# Mutating a minibinder against glutaredoxin

The target is a glutaredoxin from Euryarchaeota.

Target sequence: MAVKILSFYQDGCMGCLEQDPINDQIEEALSVTIESIDAKSSPEYISEYKLRVTPTTVIISDGAVVEKFEGVLHREEFEELVKKYL

Starting binder: RKNKEYEHTYWFDDGNELIMYIFFEGDKAYITYVFEDKNGNRKKLDEIELDAEDFNEEIYREAMKKFEKIAKELDQ

Backbone model:
């Protein structure tokens, strides 16, 4: 069972700055890796994941998108979402 | 003199975008709302000018609320 977590950001995004330390906390607390992706540098992901805003967090379990959360995802909820698929 | 730039984008399903720019020039701050179609054509929807020293977190949150409202109205 494989869990992949994508965190989409863009330059100038104030919410993304808030998301960064939360992502670090989740990586440490749950021993997971979060891939940070610049949505403007990789526009193919905008269509693939139907991105509208940043930050957006996508959780993929066994190759399927199981969560897509738009906006700042705070630690308590983020931790709960990831644990569902660990 | 330009101090800081901020750019926030909303992506529509049809490839169009709504963009909010915040930039500082001299002693002024500008909040600009731009619609860009999928072909790159831009239309300025609104621009707000204020003294840079008056820009703060409350002004930023109101600008983001306006941005979200415009995006929602266009994304029908």
């Amino acid at each position: 069972m494989a869990v992949k977590i994508l965190s989409f950001y863009q330059d100038g995004c104030m919410g993304c700055l808030e998301q960064d330390p939360i992502n670090d906390q989740i990586e440490e607390a749950l021993s997971v890796t979060i891939e940070s992706i610049d949505a403007k540098s990789s526009p193919e992901y905008i269509s693939e994941y139907k991105l509208r805003v940043t930050p957006t967090t996508v959780i993929i379990s066994d190759g399927a998108v199981v969560e897509k959360f738009e906006g700042v995802l705070h630690r308590e909820e983020f931790e709960e979402l990831v644990k569902k698929y660990l | 003199r330009k101090n800081k730039e901020y750019e926030h984008t909303y992506w529509f399903d049809d490839g169009n975008e709504l963009i909010m720019y915040i930039f500082f020039e001299g002693d002024k701050a500008y909040i600009t709302y731009v619609f860009e179609d999928k072909n790159g054509n831009r239309k300025k929807l609104d621009e707000i000018e204020l003294d840079a020293e008056d820009f703060n977190e409350e002004i930023y949150r109101e600008a983001m609320k306006k941005f979200e409202k415009i995006a929602k109205e266009l994304d029908q």

All structures and binding effects here are computed and would need confirming at the bench.

## W11→S

Binder W11, on the first strand, nestles against target Q10, A39, I46 and L51 through T54, and forms a backbone hydrogen bond with R52. The serine variant is predicted to be a weaker binder, so the starting design remains the template for further mutations. No reliable bound pose emerges, probably because serine cannot cover this largely hydrophobic patch.

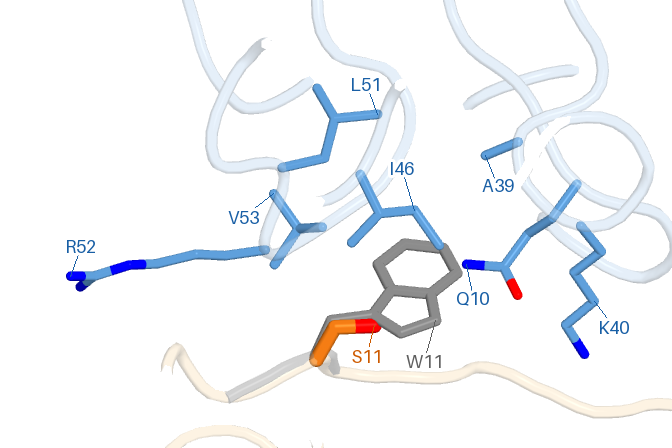
W11→S laid onto the earlier pose, with the old side chain gray, the new one orange, and target residues including I46, L51 and V53 blue. Only one of the repeated predictions is pictured each time, with dashes for its possible hydrogen bonds; the text counts only contacts that most of the models share.

## T9→S

Binder T9, on the same strand, hydrogen-bonds to target Q10 and K40. Make it serine and predicted binding goes up sharply, giving a new template. S9 keeps those bonds, and binder E17 gains a salt bridge to target K40. Dropping the methyl may let these polar groups settle together more easily.

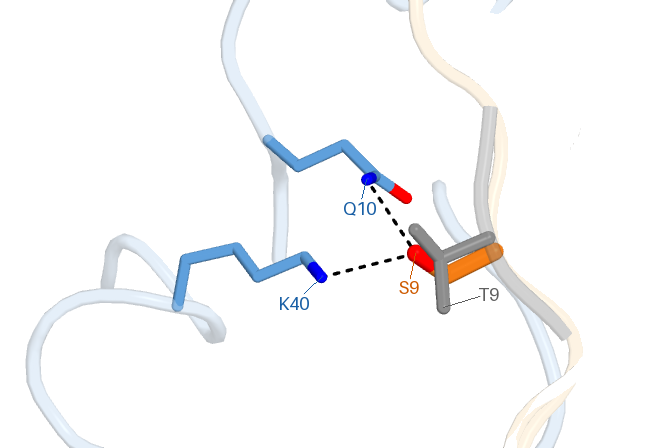
T9→S beside target Q10 and K40.

## E7→V

On the first strand, binder E7 pairs backbones with target G12 and forms a salt bridge to K40. Valine appears to compromise modelled binding severely. It keeps the backbone bond and rests against G12, but the bridge goes. Binder H8 also leaves target C13, and binder S9 loses hydrogen bonds, suggesting that the glutamate steadies its neighbors.

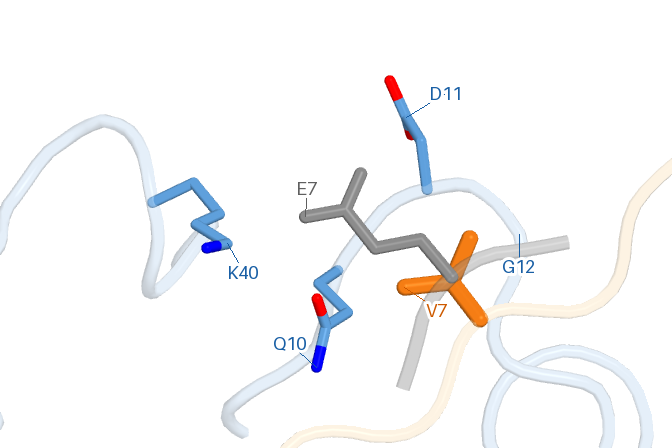
E7→V near target G12 and K40.

## Y10→R

Binder Y10, also on the first strand, lies against target R52 and V53. The arginine variant behaves as a poorer binder in the prediction. It still touches R52 but loses V53, and binder H8 loses target C13. Reduced packing and adjacent positive charges probably both hurt.

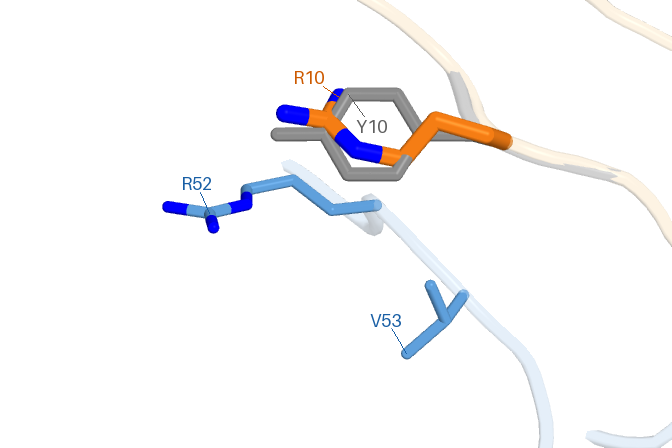
Y10→R with target R52 and V53.

## Y10→E and W11→D

These two binder aromatics share target R52 and V53, with the tryptophan also reaching A39, I46 and L51. Make both acidic and computed binding falls steeply. The design has no dependable pose, plausibly because carboxylates suit a nonpolar surface badly, though this pair alone cannot apportion blame.

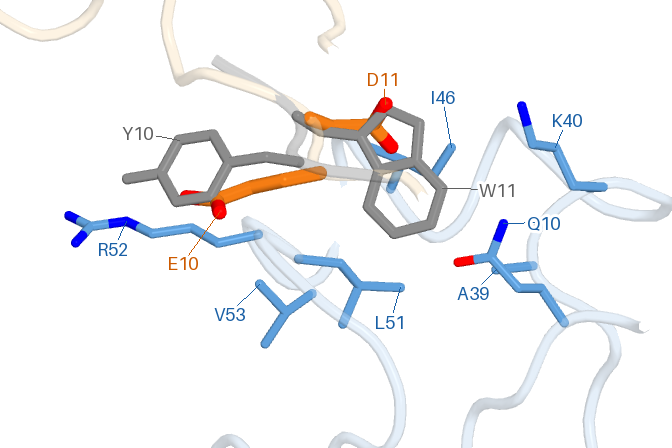
Y10→E and W11→D laid onto the earlier pose, near target I46, R52 and V53.

## E7→T

Binder E7 holds target G12 by its backbone and K40 by its charge. Threonine is predicted to weaken binding. The backbone bond survives, so the missing salt bridge is the likely cost.

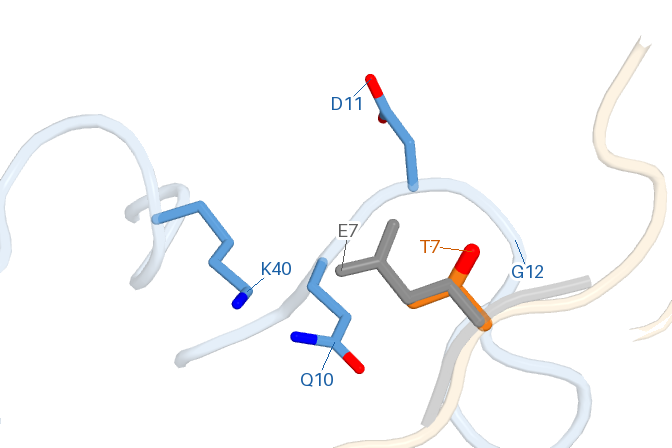
E7→T alongside target G12 and K40.

## Y10→E

Here only binder Y10, the ring against target R52 and V53, changes. The variant is modelled as a much weaker binder. Glutamate gains a salt bridge to R52 and still touches V53, but binder H8 loses target C13, and the backbone of binder S9 releases target Q10. Since both charges fare worse than tyrosine, ring packing seems to matter more than charge matching.

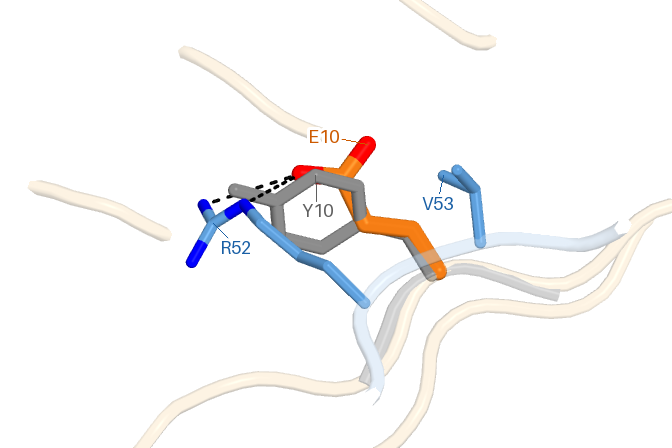
Y10→E next to target R52 and V53.

## H8→Q

Binder H8, on the first strand, leans on target C13. With glutamine, predicted binding rises, and this becomes the template. Q8 trades that contact for hydrogen bonds to the backbone and side chain of target T54, which its flexible amide seems well placed to reach.

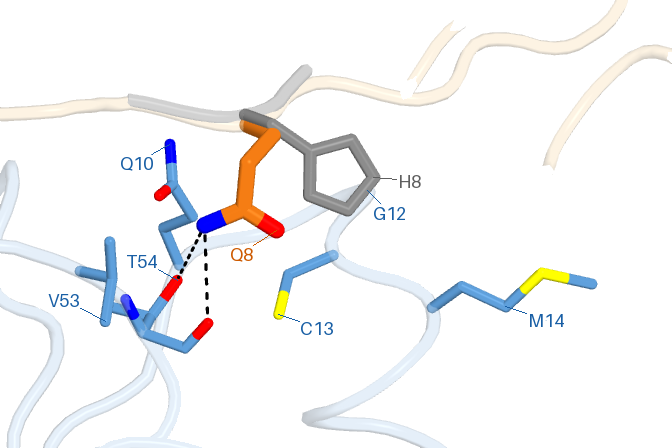
H8→Q among target C13, V53 and T54.

## W11→V

Binder W11 spans target A39, I46 and L51 through T54. Valine appears to damage computed binding badly, leaving no trustworthy pose. Being hydrophobic is apparently insufficient without the indole's breadth.

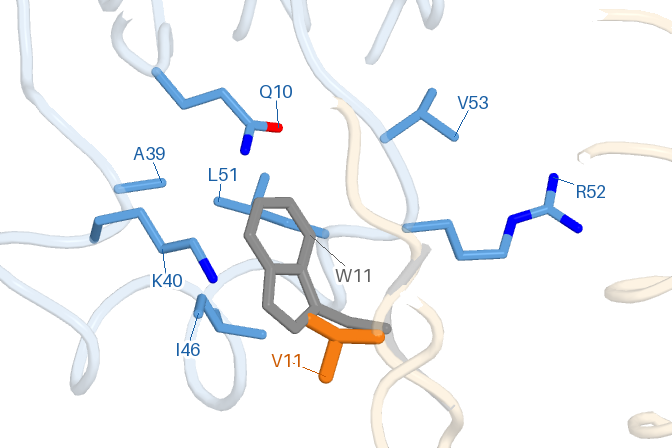
W11→V overlaid on the earlier pose, by target A39, I46 and L51.

## Q8→N and W11→I

Binder Q8 bonds to target T54, while binder W11 covers the adjoining hydrophobic patch. The double variant is predicted to bind far more weakly. Its placement is uncertain: asparagine may fall short of T54 and isoleucine may underfill the patch, but their effects cannot be separated.

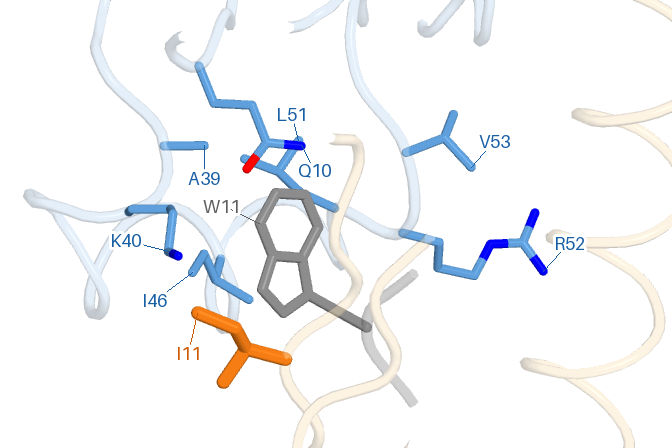
W11→I with target I46, L51 and V53.

## W11→E

Binder W11 has nonpolar partners in target A39, I46, L51 and V53. Put glutamate there and expected binding drops heavily. No convincing pose results, presumably because a smaller, charged side chain cannot replace the ring's packing.

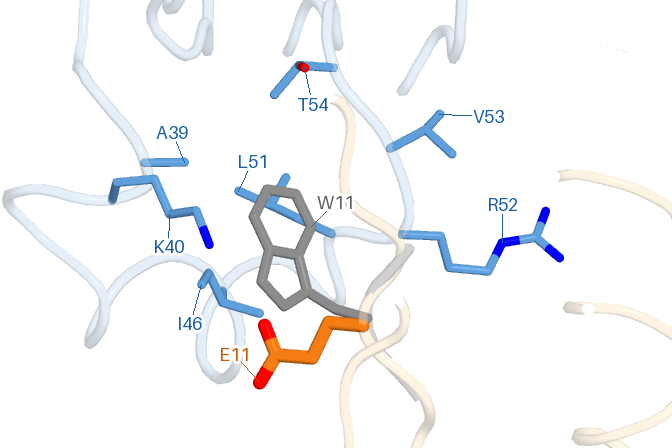
W11→E superimposed on the earlier pose, near target I46, L51 and V53.

## E7→V and S9→T

Binder E7 now pairs backbones with target G12 and C13 and bridges to K40, while binder S9 bonds to target Q10 and K40. Together the mutations cut modelled binding drastically. V7 keeps only the G12 bond, T9 keeps only a bond to Q10, and binder Q8 loses the side chain of target T54. Earlier single comparisons disfavored both V7 and T9, so both probably contribute.

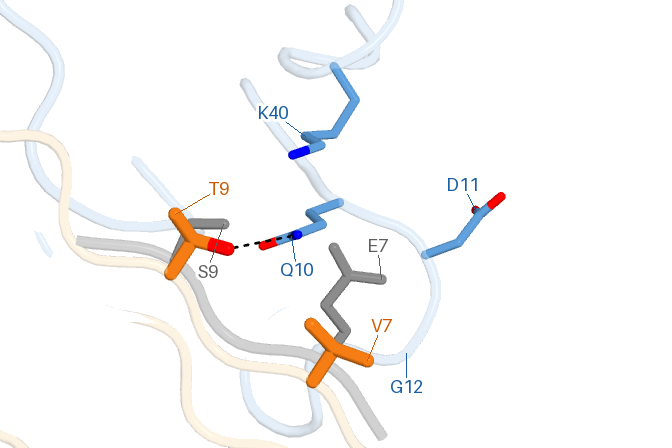
E7→V and S9→T beside target Q10, G12 and K40.

## Q8→R

Binder Q8 engages both the backbone and side chain of target T54. The arginine variant comes out as a far poorer predicted binder. It keeps the backbone bond and touches target C13, but loses the side-chain bond. Arginine may be too long, and unlike an amide its side chain cannot accept a hydrogen bond.

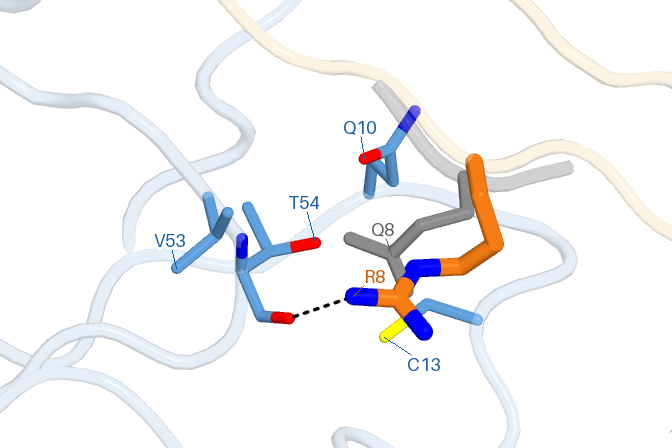
Q8→R near target C13 and T54.

## Y6→H and Q8→H

Binder Y6, on the first strand, sits against target M14, and binder Q8 bonds to target T54. Make both histidine and computed binding goes down a long way. H6 still touches M14, while H8 exchanges T54 for C13. Undoing the glutamine's gain likely explains part of the drop; Y6→H is not isolated.

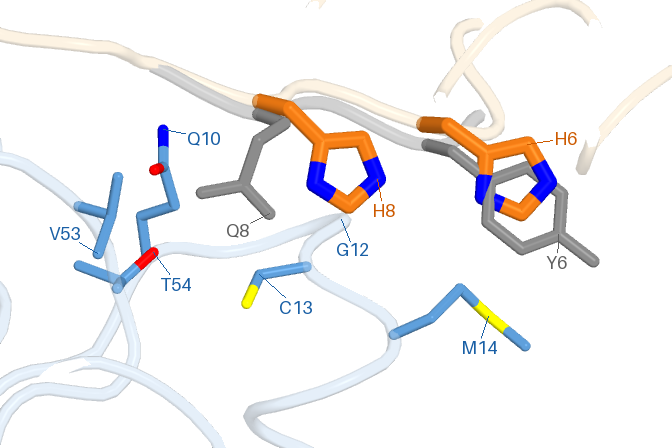
Y6→H and Q8→H with target C13, M14 and T54.

## Y60→D

Binder Y60 reaches from the helix to target M14. Aspartate appears to reduce predicted binding. It scarcely grazes the methionine, so a short, charged side chain probably leaves that greasy surface less covered.

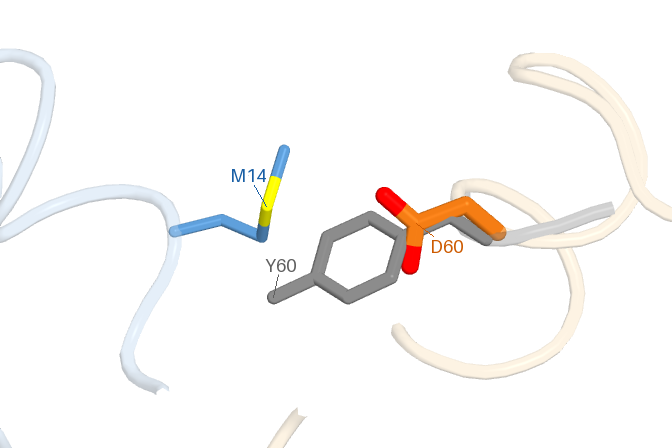
Y60→D and target M14.

## E7→Q and E17→D

Binder E7 and E17, the latter on the second strand, both form salt bridges to target K40. This variant is computed to be a much worse binder. Q7 bonds to the backbones of target D11 and G12, D17 makes no lasting contact, and binder S9 also loses K40. Stripping the lysine of its partners is the likely cause, with each mutation's share unknown.

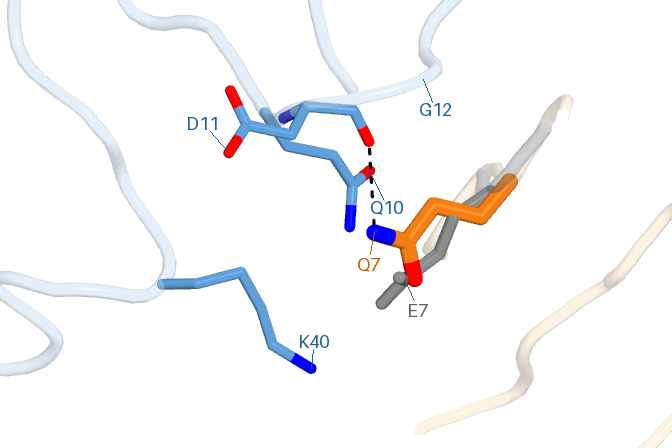
E7→Q by target D11, G12 and K40.

## R1→G and Y6→I

Binder R1, in the N-terminal loop, has no persistent target contact, and binder Y6 touches target M14. Make both changes and predicted binding improves, so both join the template. G1 has no stable partner either, and I6 still meets M14. Isoleucine may fit the methionine better, but the contacts do not explain the gain, and neither mutation is tested alone.

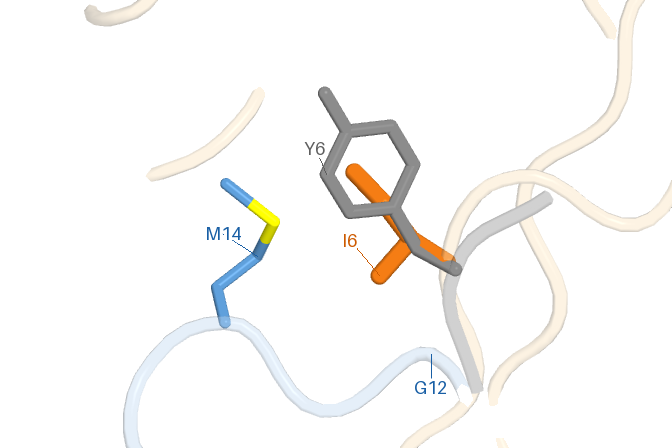
Y6→I near target G12 and M14.

## W11→V in the updated template

Binder W11 still covers the target patch around I46, L51 and V53. Valine again appears to undermine modelled binding severely. No credible pose is found, suggesting that the latest changes cannot compensate for the missing ring.

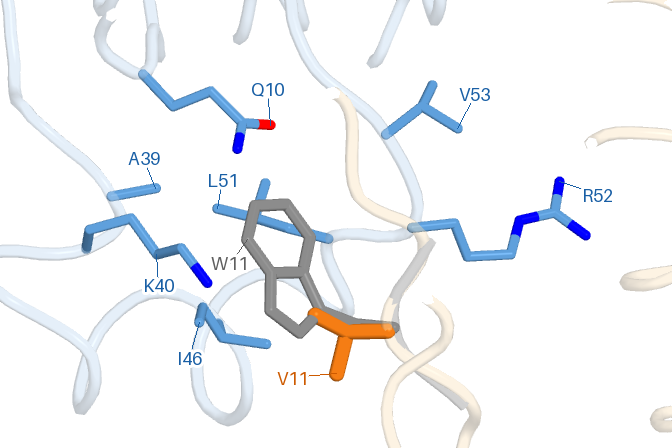
W11→V placed on the earlier pose, with target I46, L51 and V53.

## I6→V

Binder I6 rests on target M14. The valine variant is predicted to bind about as well as the template, which keeps isoleucine. V6 retains the contact, so the extra carbon seems to add little.

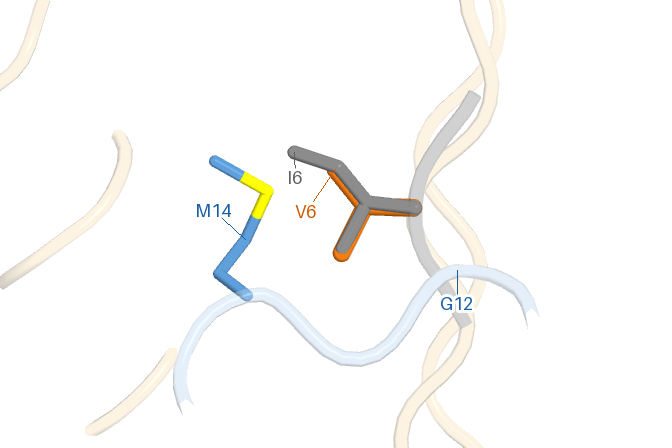
I6→V beside target G12 and M14.

## What this target wants from a binder

The best design carries R1→G, Y6→I, H8→Q and T9→S. It is predicted to bind far better than the start, with a confidently modelled interface.

Final binder: GKNKEIEQSYWFDDGNELIMYIFFEGDKAYITYVFEDKNGNRKKLDEIELDAEDFNEEIYREAMKKFEKIAKELDQ

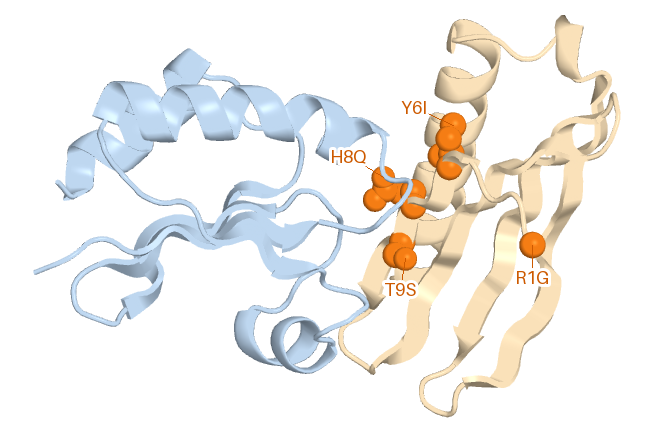
The final complex, with the target pale blue, the binder pale orange, and side chains that differ from the start as orange spheres.

The predictions favor an interface carried by binder positions 6 to 11. Tryptophan at 11 covers the target's hydrophobic patch, and every replacement tried leaves the pose uncertain. Tyrosine at 10 suits target R52 and V53 better than either charge does.

For the polar contacts, they favor glutamates at binder positions 7 and 17 around target K40, a small serine at 9 for target Q10 and K40, and glutamine at 8 for target T54. Target M14 is best served by nonpolar cover, with isoleucine or valine at binder position 6 and tyrosine at 60.

They argue against shrinking the tryptophan, removing the lysine's acidic partners, replacing the glutamine with histidine or arginine, and trading an aromatic contact for a charge, even one that makes a new salt bridge.